The target was thymidine kinase from Flavobacteriales.

Target sequence: MVYILTGDIQTGKSYALNAWLKNKSNVVGLLSLCNTDGTRNFTDIRNKQTFSMHANDKDTEEQKIYVGRFIFSKLAFEMANSIIQFEVHQTDYTYLIVDELGKLELKQSGLYVSTRKLATKFEGETNTHLILVVRSALLDQVIEHYNLKPHKILHKADLKLL

Starting nanobody, numbered sequentially along the chain: QVQLVESGGGSVQAGGSLRLSCAASGSDTNFNIMGWYRQAPGKQRELVAAILNPGITYYADFVKGRFTISRDNAKNTVYLQMNSLKPEDTAVYYCKATKYDYSSGYDNYDYWGQGTQVTVSS

Modelled complex:
């Protein structure tokens, strides 16, 4: 089954998702979390390791992705895409989470390479599920861009029903 | 074509150590994932450890803390350092490499070695 977890900015999607994960042992994939200083990290759910999404001073221009005021690391996105590609081939999970699809993916960048056909693997599945995290402002664009059919829309309160 | 050749297997007493090597040769050896699987007689093949480019590592629960996976990209070689070996680690160990096919979106090319025997006696 393909689920889309959505909500407005500041709805606490990541907090609700982290709270839900505390009670689950069969969840894999990728979280994108904002730190108190406004920086963002990816978290690998399986091994609980975190790494910065941001470019550092040693990165060349070819190693950078510019998004508004943010400068992201191409290497971090290569790591994130590798995590998703690894997990899709595993059989020891019930939920695969991709947090988050946004403006980069709408431009066929960021996580797009590992996620562009990901939903087709789950559309007929009853025991294994994909959860895509998308802000409400981008929801319709992401659904059309990814051609997501069939799917179910979730809000943070719906996580308790999974 | 891609070839994976395992080495470093053999027999060892319980508590001993072995280091497995898997060298990749052929065209297009820039693999996204390399790893080790094992299969004991009468059991299913199971993941032991995997390493993703550029260095994320995964370990099965049963080997975490005793084994270390590492990769030398210049040599296209993955290693498995196995310490504190137990009789239940006795199996054929297979190297696996995966190349993503981004042109098809999702499909991967998987390559397997022929396996190397590890035997741990009490």
């Amino acid at each position: 089954m393909v689920y889309i977890l959505t909500g407005d900015i500041q709805t606490g999607k990541s907090y609700a998702l982290n709270a839900w994960l505390k009670n689950k042992s069969n969840v894999v994939g990728l979280l994108s979390l904002c730190n108190t200083d406004g920086t963002r990290n990816f978290t690998d759910i399986r091994n609980k390791q975190t790494f910065s999404m941001h470019a550092n001073d040693k990165d060349t221009e070819e190693q950078k992705i510019y998004v508004g005021r943010f400068i992201f690391s191409k290497l971090a996105f290569e790591m994130a895409n590798s995590i998703i590609q690894f997990e899709v081939h595993q059989t020891d999970y019930t939920y695969l989470i991709v947090d988050e699809l946004g403006k980069l993916e709408l431009k066929q960048s960021g996580l797009y390479v590992s996620t562009r056909k990901l939903a087709t693997k789950f559309e007929g599945e009853t025991n294994t599920h994909l959860i895509l995290v998308v802000r409400s402002a981008l929801l319709d664009q992401v659904i059309e861009h990814y051609n997501l059919k069939p799917h179910k829309i979730l809000h943070k309160a719906d996580l308790k029903l999974l | 074509q891609v070839q994976l050749v395992e080495s470093g297997g053999g027999s060892v007493q319980a508590g001993g150590s072995l280091r497995l090597s898997c060298a990749a040769s052929g065209s297009d050896t820039n693999f996204n994932i390399m790893g080790w699987y094992r299969q004991a007689p009468g059991k299913q093949r199971e993941l032991v450890a995997a390493i993703l480019n550029p260095g994320i590592t995964y370990y099965a629960d049963f080997v975490k803390g005793r084994f270390t996976i590492s990769r030398d990209n210049a040599k296209n070689t993955v290693y498995l350092q196995m310490n504190s070996l137990k009789p239940e680690d006795t199996a054929v160990y297979y190297c696996k490499a995966t190349k993503y096919d981004y042109s098809s979106g999702y499909d991967n090319y998987d390559y397997w070695g022929q396996g190397t025997q590890v035997t741990v006696s009490s």

All structures and binding outcomes described here were computed, and none was measured.

## Round 1: Y100→H

The edit Y100→H, in the binder's CDR3, greatly reduced predicted binding, and the starting design remained the running best. The tyrosine had rested against target S82 and Q85 and formed a hydrogen bond with the backbone of S82. With histidine, the nanobody could not be placed reliably on the target. A smaller, more polar ring may have covered this helical surface poorly.

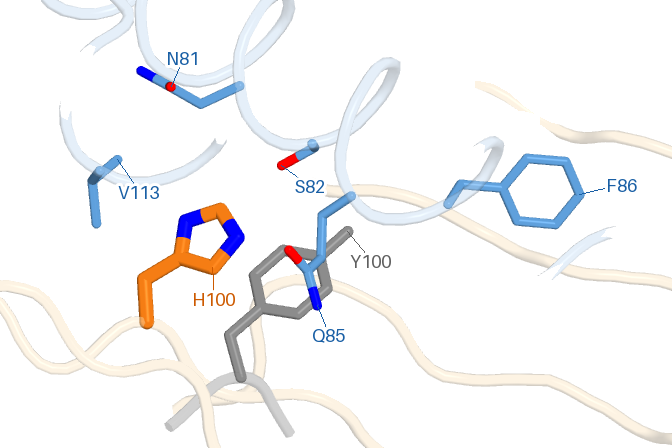
Binder edit Y100→H, with the old side chain in gray, the new one in orange and target residues, including S82, Q85 and F86, in blue. Dashes in these pictures mark polar contacts in a single prediction; the text counts only contacts that most of the models share.

## Round 2: I33→Y

In CDR1, I33→Y was predicted to strengthen binding and was carried forward. Like the isoleucine, the tyrosine lay against target F86, while binder Y102 gained a contact with target Q85. An aromatic ring plausibly offered the phenylalanine a broader partner than a branched aliphatic chain had.

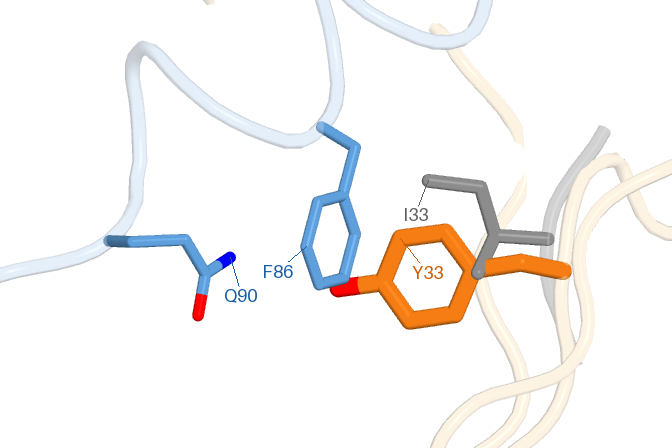
Binder edit I33→Y beside target F86 and Q90.

## Round 3: Y100→L

Predicted binding was essentially unchanged by Y100→L in CDR3, and the running best kept its tyrosine. Leucine still touched target Q85 but gave up both the packing and the backbone hydrogen bond at target S82. Set against the histidine result, this suggested that nonpolar bulk mattered more here than that bond.

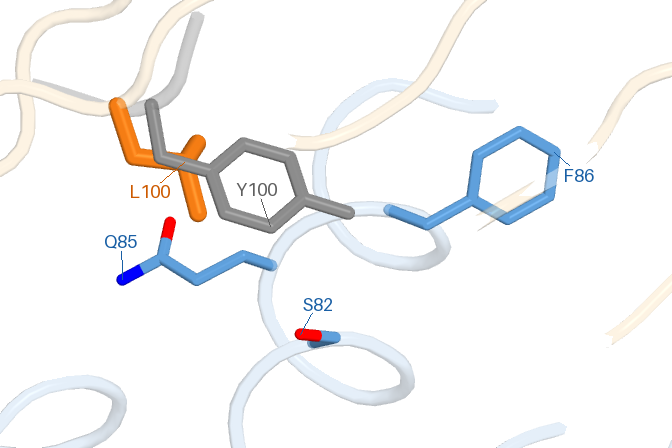
Binder edit Y100→L with target S82, Q85 and F86.

## Round 4: S103→G

The CDR3 edit S103→G left predicted affinity about level and was not retained. The serine's backbone had formed a hydrogen bond with target R116, whereas glycine only grazed that residue. The bond therefore seemed to contribute little in this design.

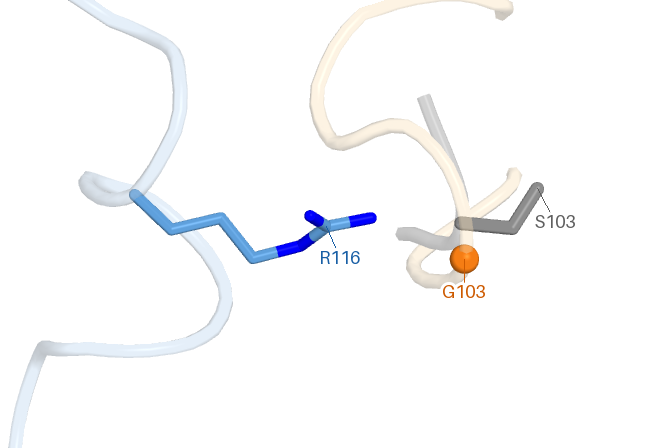
Binder edit S103→G near target R116.

## Round 5: Y58→F

With Y58→F in CDR2, predicted affinity fell sharply, and the edit was discarded. The tyrosine had been hydrogen-bonded to target D44 and nestled among D44, R46, N47 and F86 of the target. Phenylalanine yielded no dependable model of the complex. Because the two side chains differ only by a hydroxyl, the bond to the aspartate was probably an important anchor.

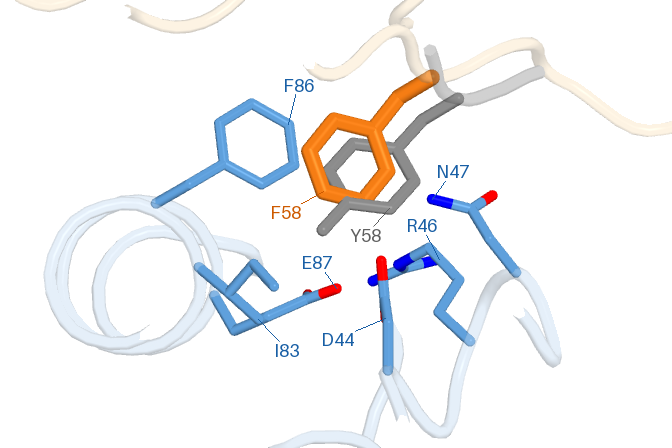
Binder edit Y58→F among target residues including D44, R46, N47 and F86.

## Round 6: P54→T

The edit P54→T, in CDR2, improved predicted binding and entered the running best. Proline had leaned on target L75 and M79. Threonine kept the contact with M79, exchanged L75 for target S82 and formed a hydrogen bond with that serine, which proline's side chain cannot do.

Elsewhere, the hydrogen bonds from binder Y100 to the target S82 backbone and from the binder S103 backbone to target R116 disappeared. The new polar contact, perhaps helped by a less constrained loop, apparently outweighed these losses.

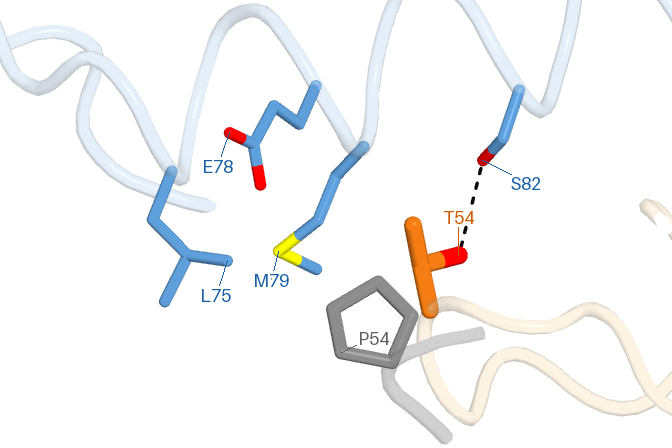
Binder edit P54→T with target L75, E78, M79 and S82.

## Round 7: Y58→D

The variant carrying Y58→D in CDR2 was far inferior by the score and was set aside. No reliable bound arrangement emerged. Aspartate removed the ring that had lain against target R46, N47 and F86, and it would have brought a negative charge near target D44, the tyrosine's hydrogen-bond partner. Either change could have contributed.

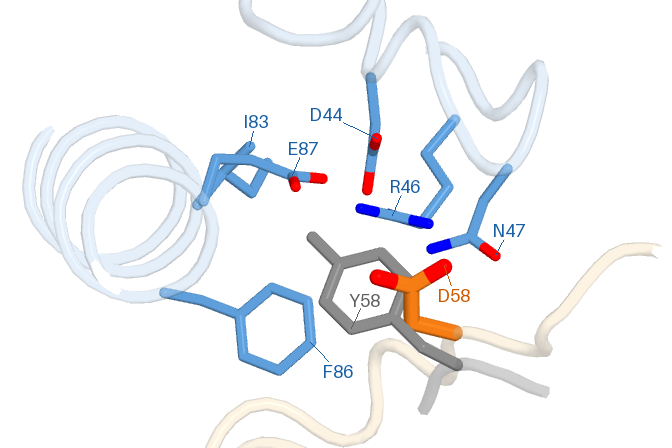
Binder edit Y58→D and nearby target residues, including D44, R46, F86 and E87.

## Round 8: S104→G

In CDR3, S104→G made no appreciable difference to predicted binding, so serine stayed. Its backbone had been hydrogen-bonded to target K117, while glycine had no persistent contact with the target. As at the neighboring position, the serine appeared dispensable.

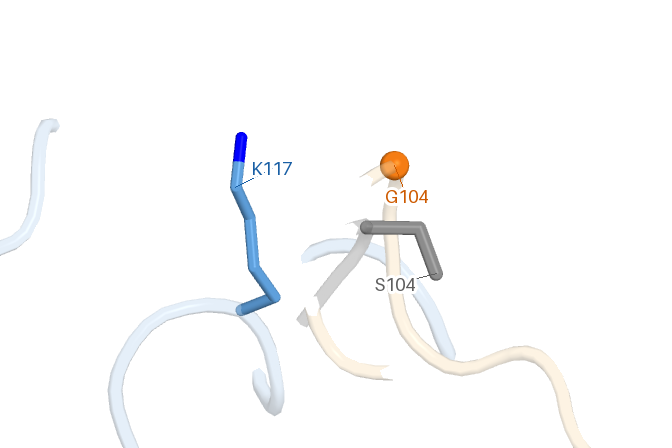
Binder edit S104→G near target K117.

## Round 9: N108→L

Predicted affinity held roughly steady after N108→L in CDR3, and the edit was not adopted. Asparagine and leucine both sat against target H89. Exchanging an amide for a hydrocarbon of similar size reached no new partner, which may explain the neutral result.

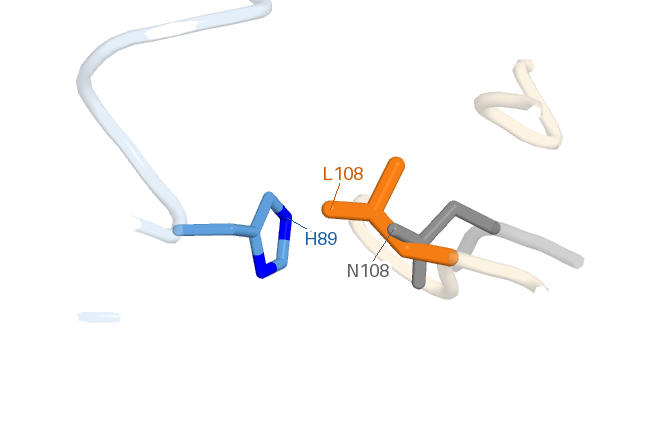
Binder edit N108→L beside target H89.

## Round 10: I56→L

The CDR2 edit I56→L was predicted to weaken binding greatly, and isoleucine was kept. Both isomers contacted target M79 and I83, although binder T54 lost its contact with M79 in the variant. That small difference did not fully explain so large a drop. Isoleucine's branching close to the backbone may have fitted this hydrophobic patch in a way leucine could not.

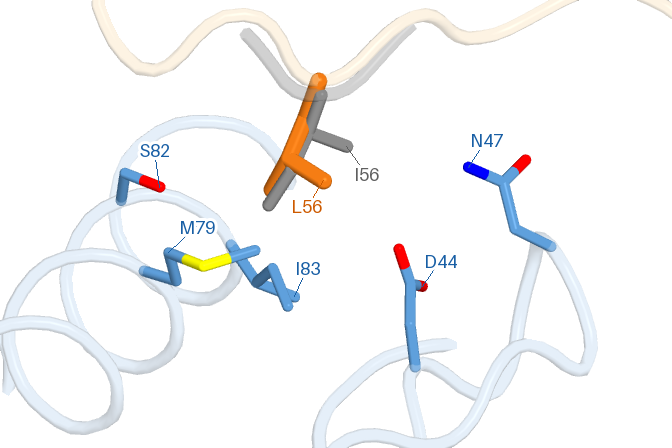
Binder edit I56→L with target residues including M79, S82 and I83.

## Round 11: N53→H

With N53→H in CDR2, the design was comparable by the score, and the running best stood. Asparagine had only brushed target S82, and histidine made similarly faint contact with target S82 and Q85. The position seemed too peripheral for this exchange to matter.

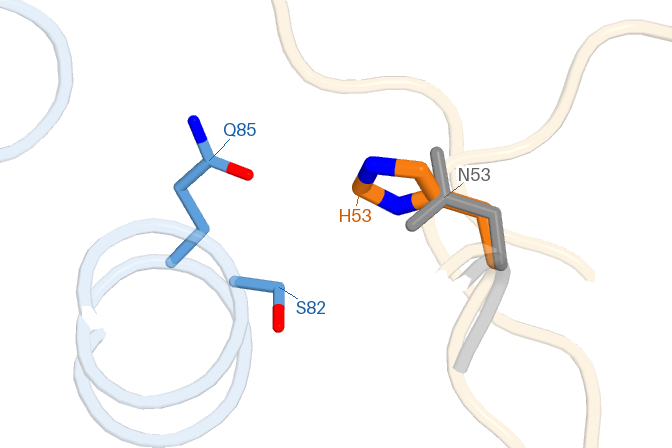
Binder edit N53→H near target S82 and Q85.

## Round 12: L52→N

The edit L52→N, also in CDR2, was predicted to diminish binding severely and was dropped. Leucine had pressed against target S82 and F86, but the asparagine variant could not be positioned with confidence. A polar amide was probably a poor substitute beside the phenylalanine ring, where it would be shielded from water without a good hydrogen-bond partner.

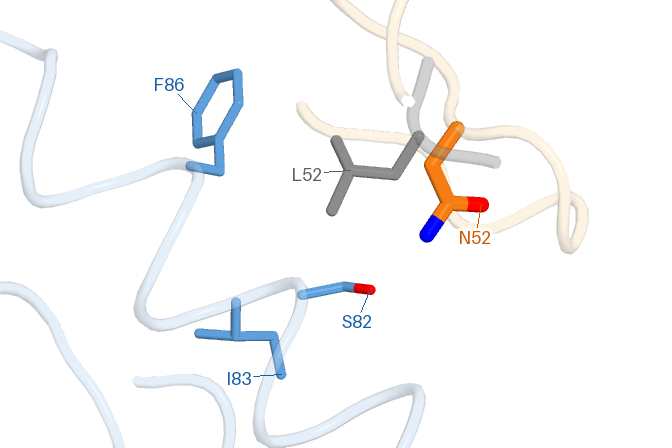
Binder edit L52→N with target S82, I83 and F86.

## Round 13: Y58→W

Predicted binding was much reduced by Y58→W in CDR2, leaving the running best as it was. The modelled complex was too uncertain to assign contacts. Tryptophan is aromatic and can donate a hydrogen bond, but it is bulkier than tyrosine and holds its donor elsewhere. Together with the phenylalanine and aspartate results, this implied that the site needed a hydroxyl presented to target D44 from a ring of tyrosine's size.

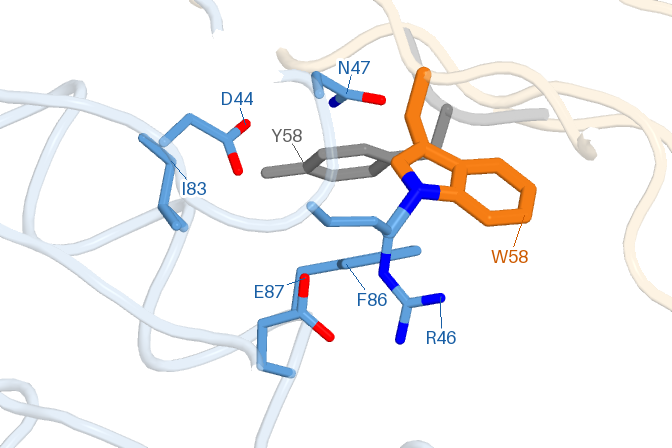
Binder edit Y58→W among target residues including D44, R46, N47 and F86.

## Round 14: N108→Y

With N108→Y in CDR3, predicted affinity rose sharply, and the variant became the running best. Asparagine had touched only target H89. Tyrosine extended along target Q85, V88 and H89 and formed a hydrogen bond with the Q85 backbone. Its reach and hydroxyl, both missing from the leucine tried earlier, were the likely advantages.

Hydrogen bonds also appeared between binder N32 and target Q85, binder Y100 and the target V113 backbone, and the binder S103 backbone and target R116. Part of the gain may thus have come from better seating of the surrounding loops.

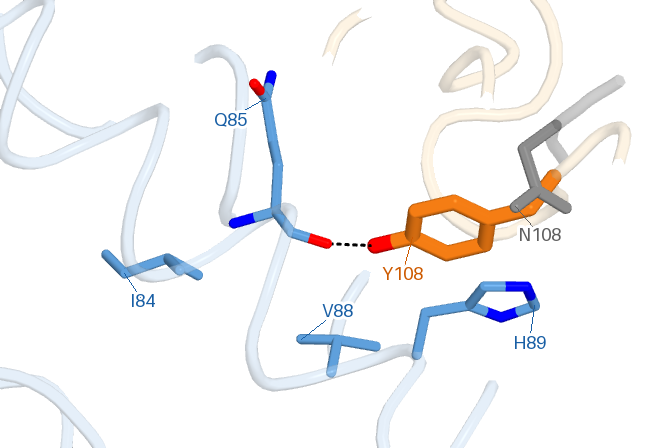
Binder edit N108→Y with target I84, Q85, V88 and H89.

## Round 15: Y100→Q

The CDR3 edit Y100→Q reduced predicted binding and was not kept. In the running best, the tyrosine lay against target Q85 and bonded to the target V113 backbone. Glutamine replaced these interactions with a hydrogen bond to Q85. In addition, the backbones of binder Y102 and S103 lost their bonds to target R116, and binder Y106 parted from target T120. A flexible polar chain seemed to support the loop less well, in keeping with the earlier tolerance of leucine but not histidine.

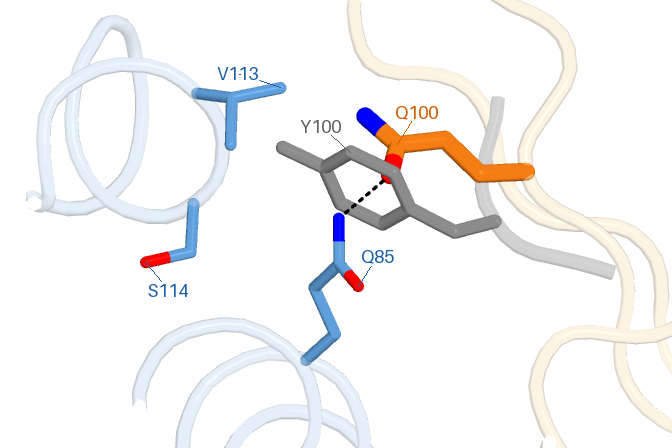
Binder edit Y100→Q with target Q85, V113 and S114.

## The resulting design

The best design overall carried I33→Y/P54→T/N108→Y and was far superior to the starting nanobody by the score. Its interface was predicted with confidence.

Final sequence: QVQLVESGGGSVQAGGSLRLSCAASGSDTNFNYMGWYRQAPGKQRELVAAILNTGITYYADFVKGRFTISRDNAKNTVYLQMNSLKPEDTAVYYCKATKYDYSSGYDYYDYWGQGTQVTVSS

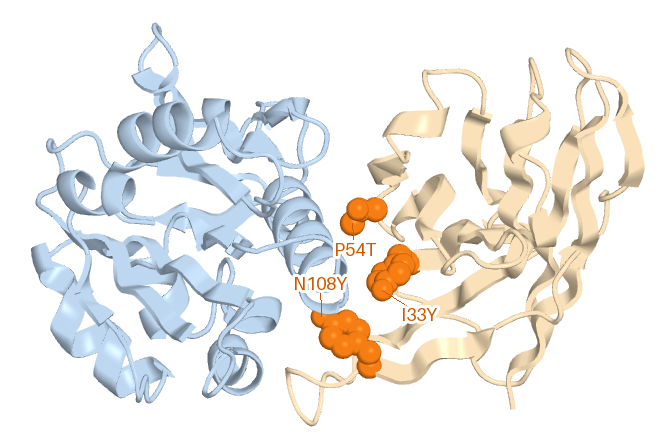
The whole final complex, with the target in pale blue, the binder in pale orange and the side chains changed by I33→Y/P54→T/N108→Y as orange spheres.

The predictions favored a binder that covered the target helix from E78 to H89 and surrounded its F86 with nonpolar and aromatic side chains. CDR2 appeared to carry much of this interface. There the preferred residues were tyrosine at 58, bonded to target D44, leucine at 52 against target F86, isoleucine at 56 on target M79 and I83, and threonine at 54, bonded to target S82. In CDR1, tyrosine was favored at 33, where it met target F86 and, in the final model, bonded to target Q90. CDR3 fared best with tyrosine at 108, reaching the target Q85 backbone, and a large, mostly nonpolar residue at 100.

Binder positions 53, 103 and 104 were indifferent to the single edit tried at each. The predictions argued against polar replacements for binder L52 or Y100, and against even conservative exchanges at binder I56 and Y58, where exact shape and the placement of a hydroxyl, respectively, seemed to matter.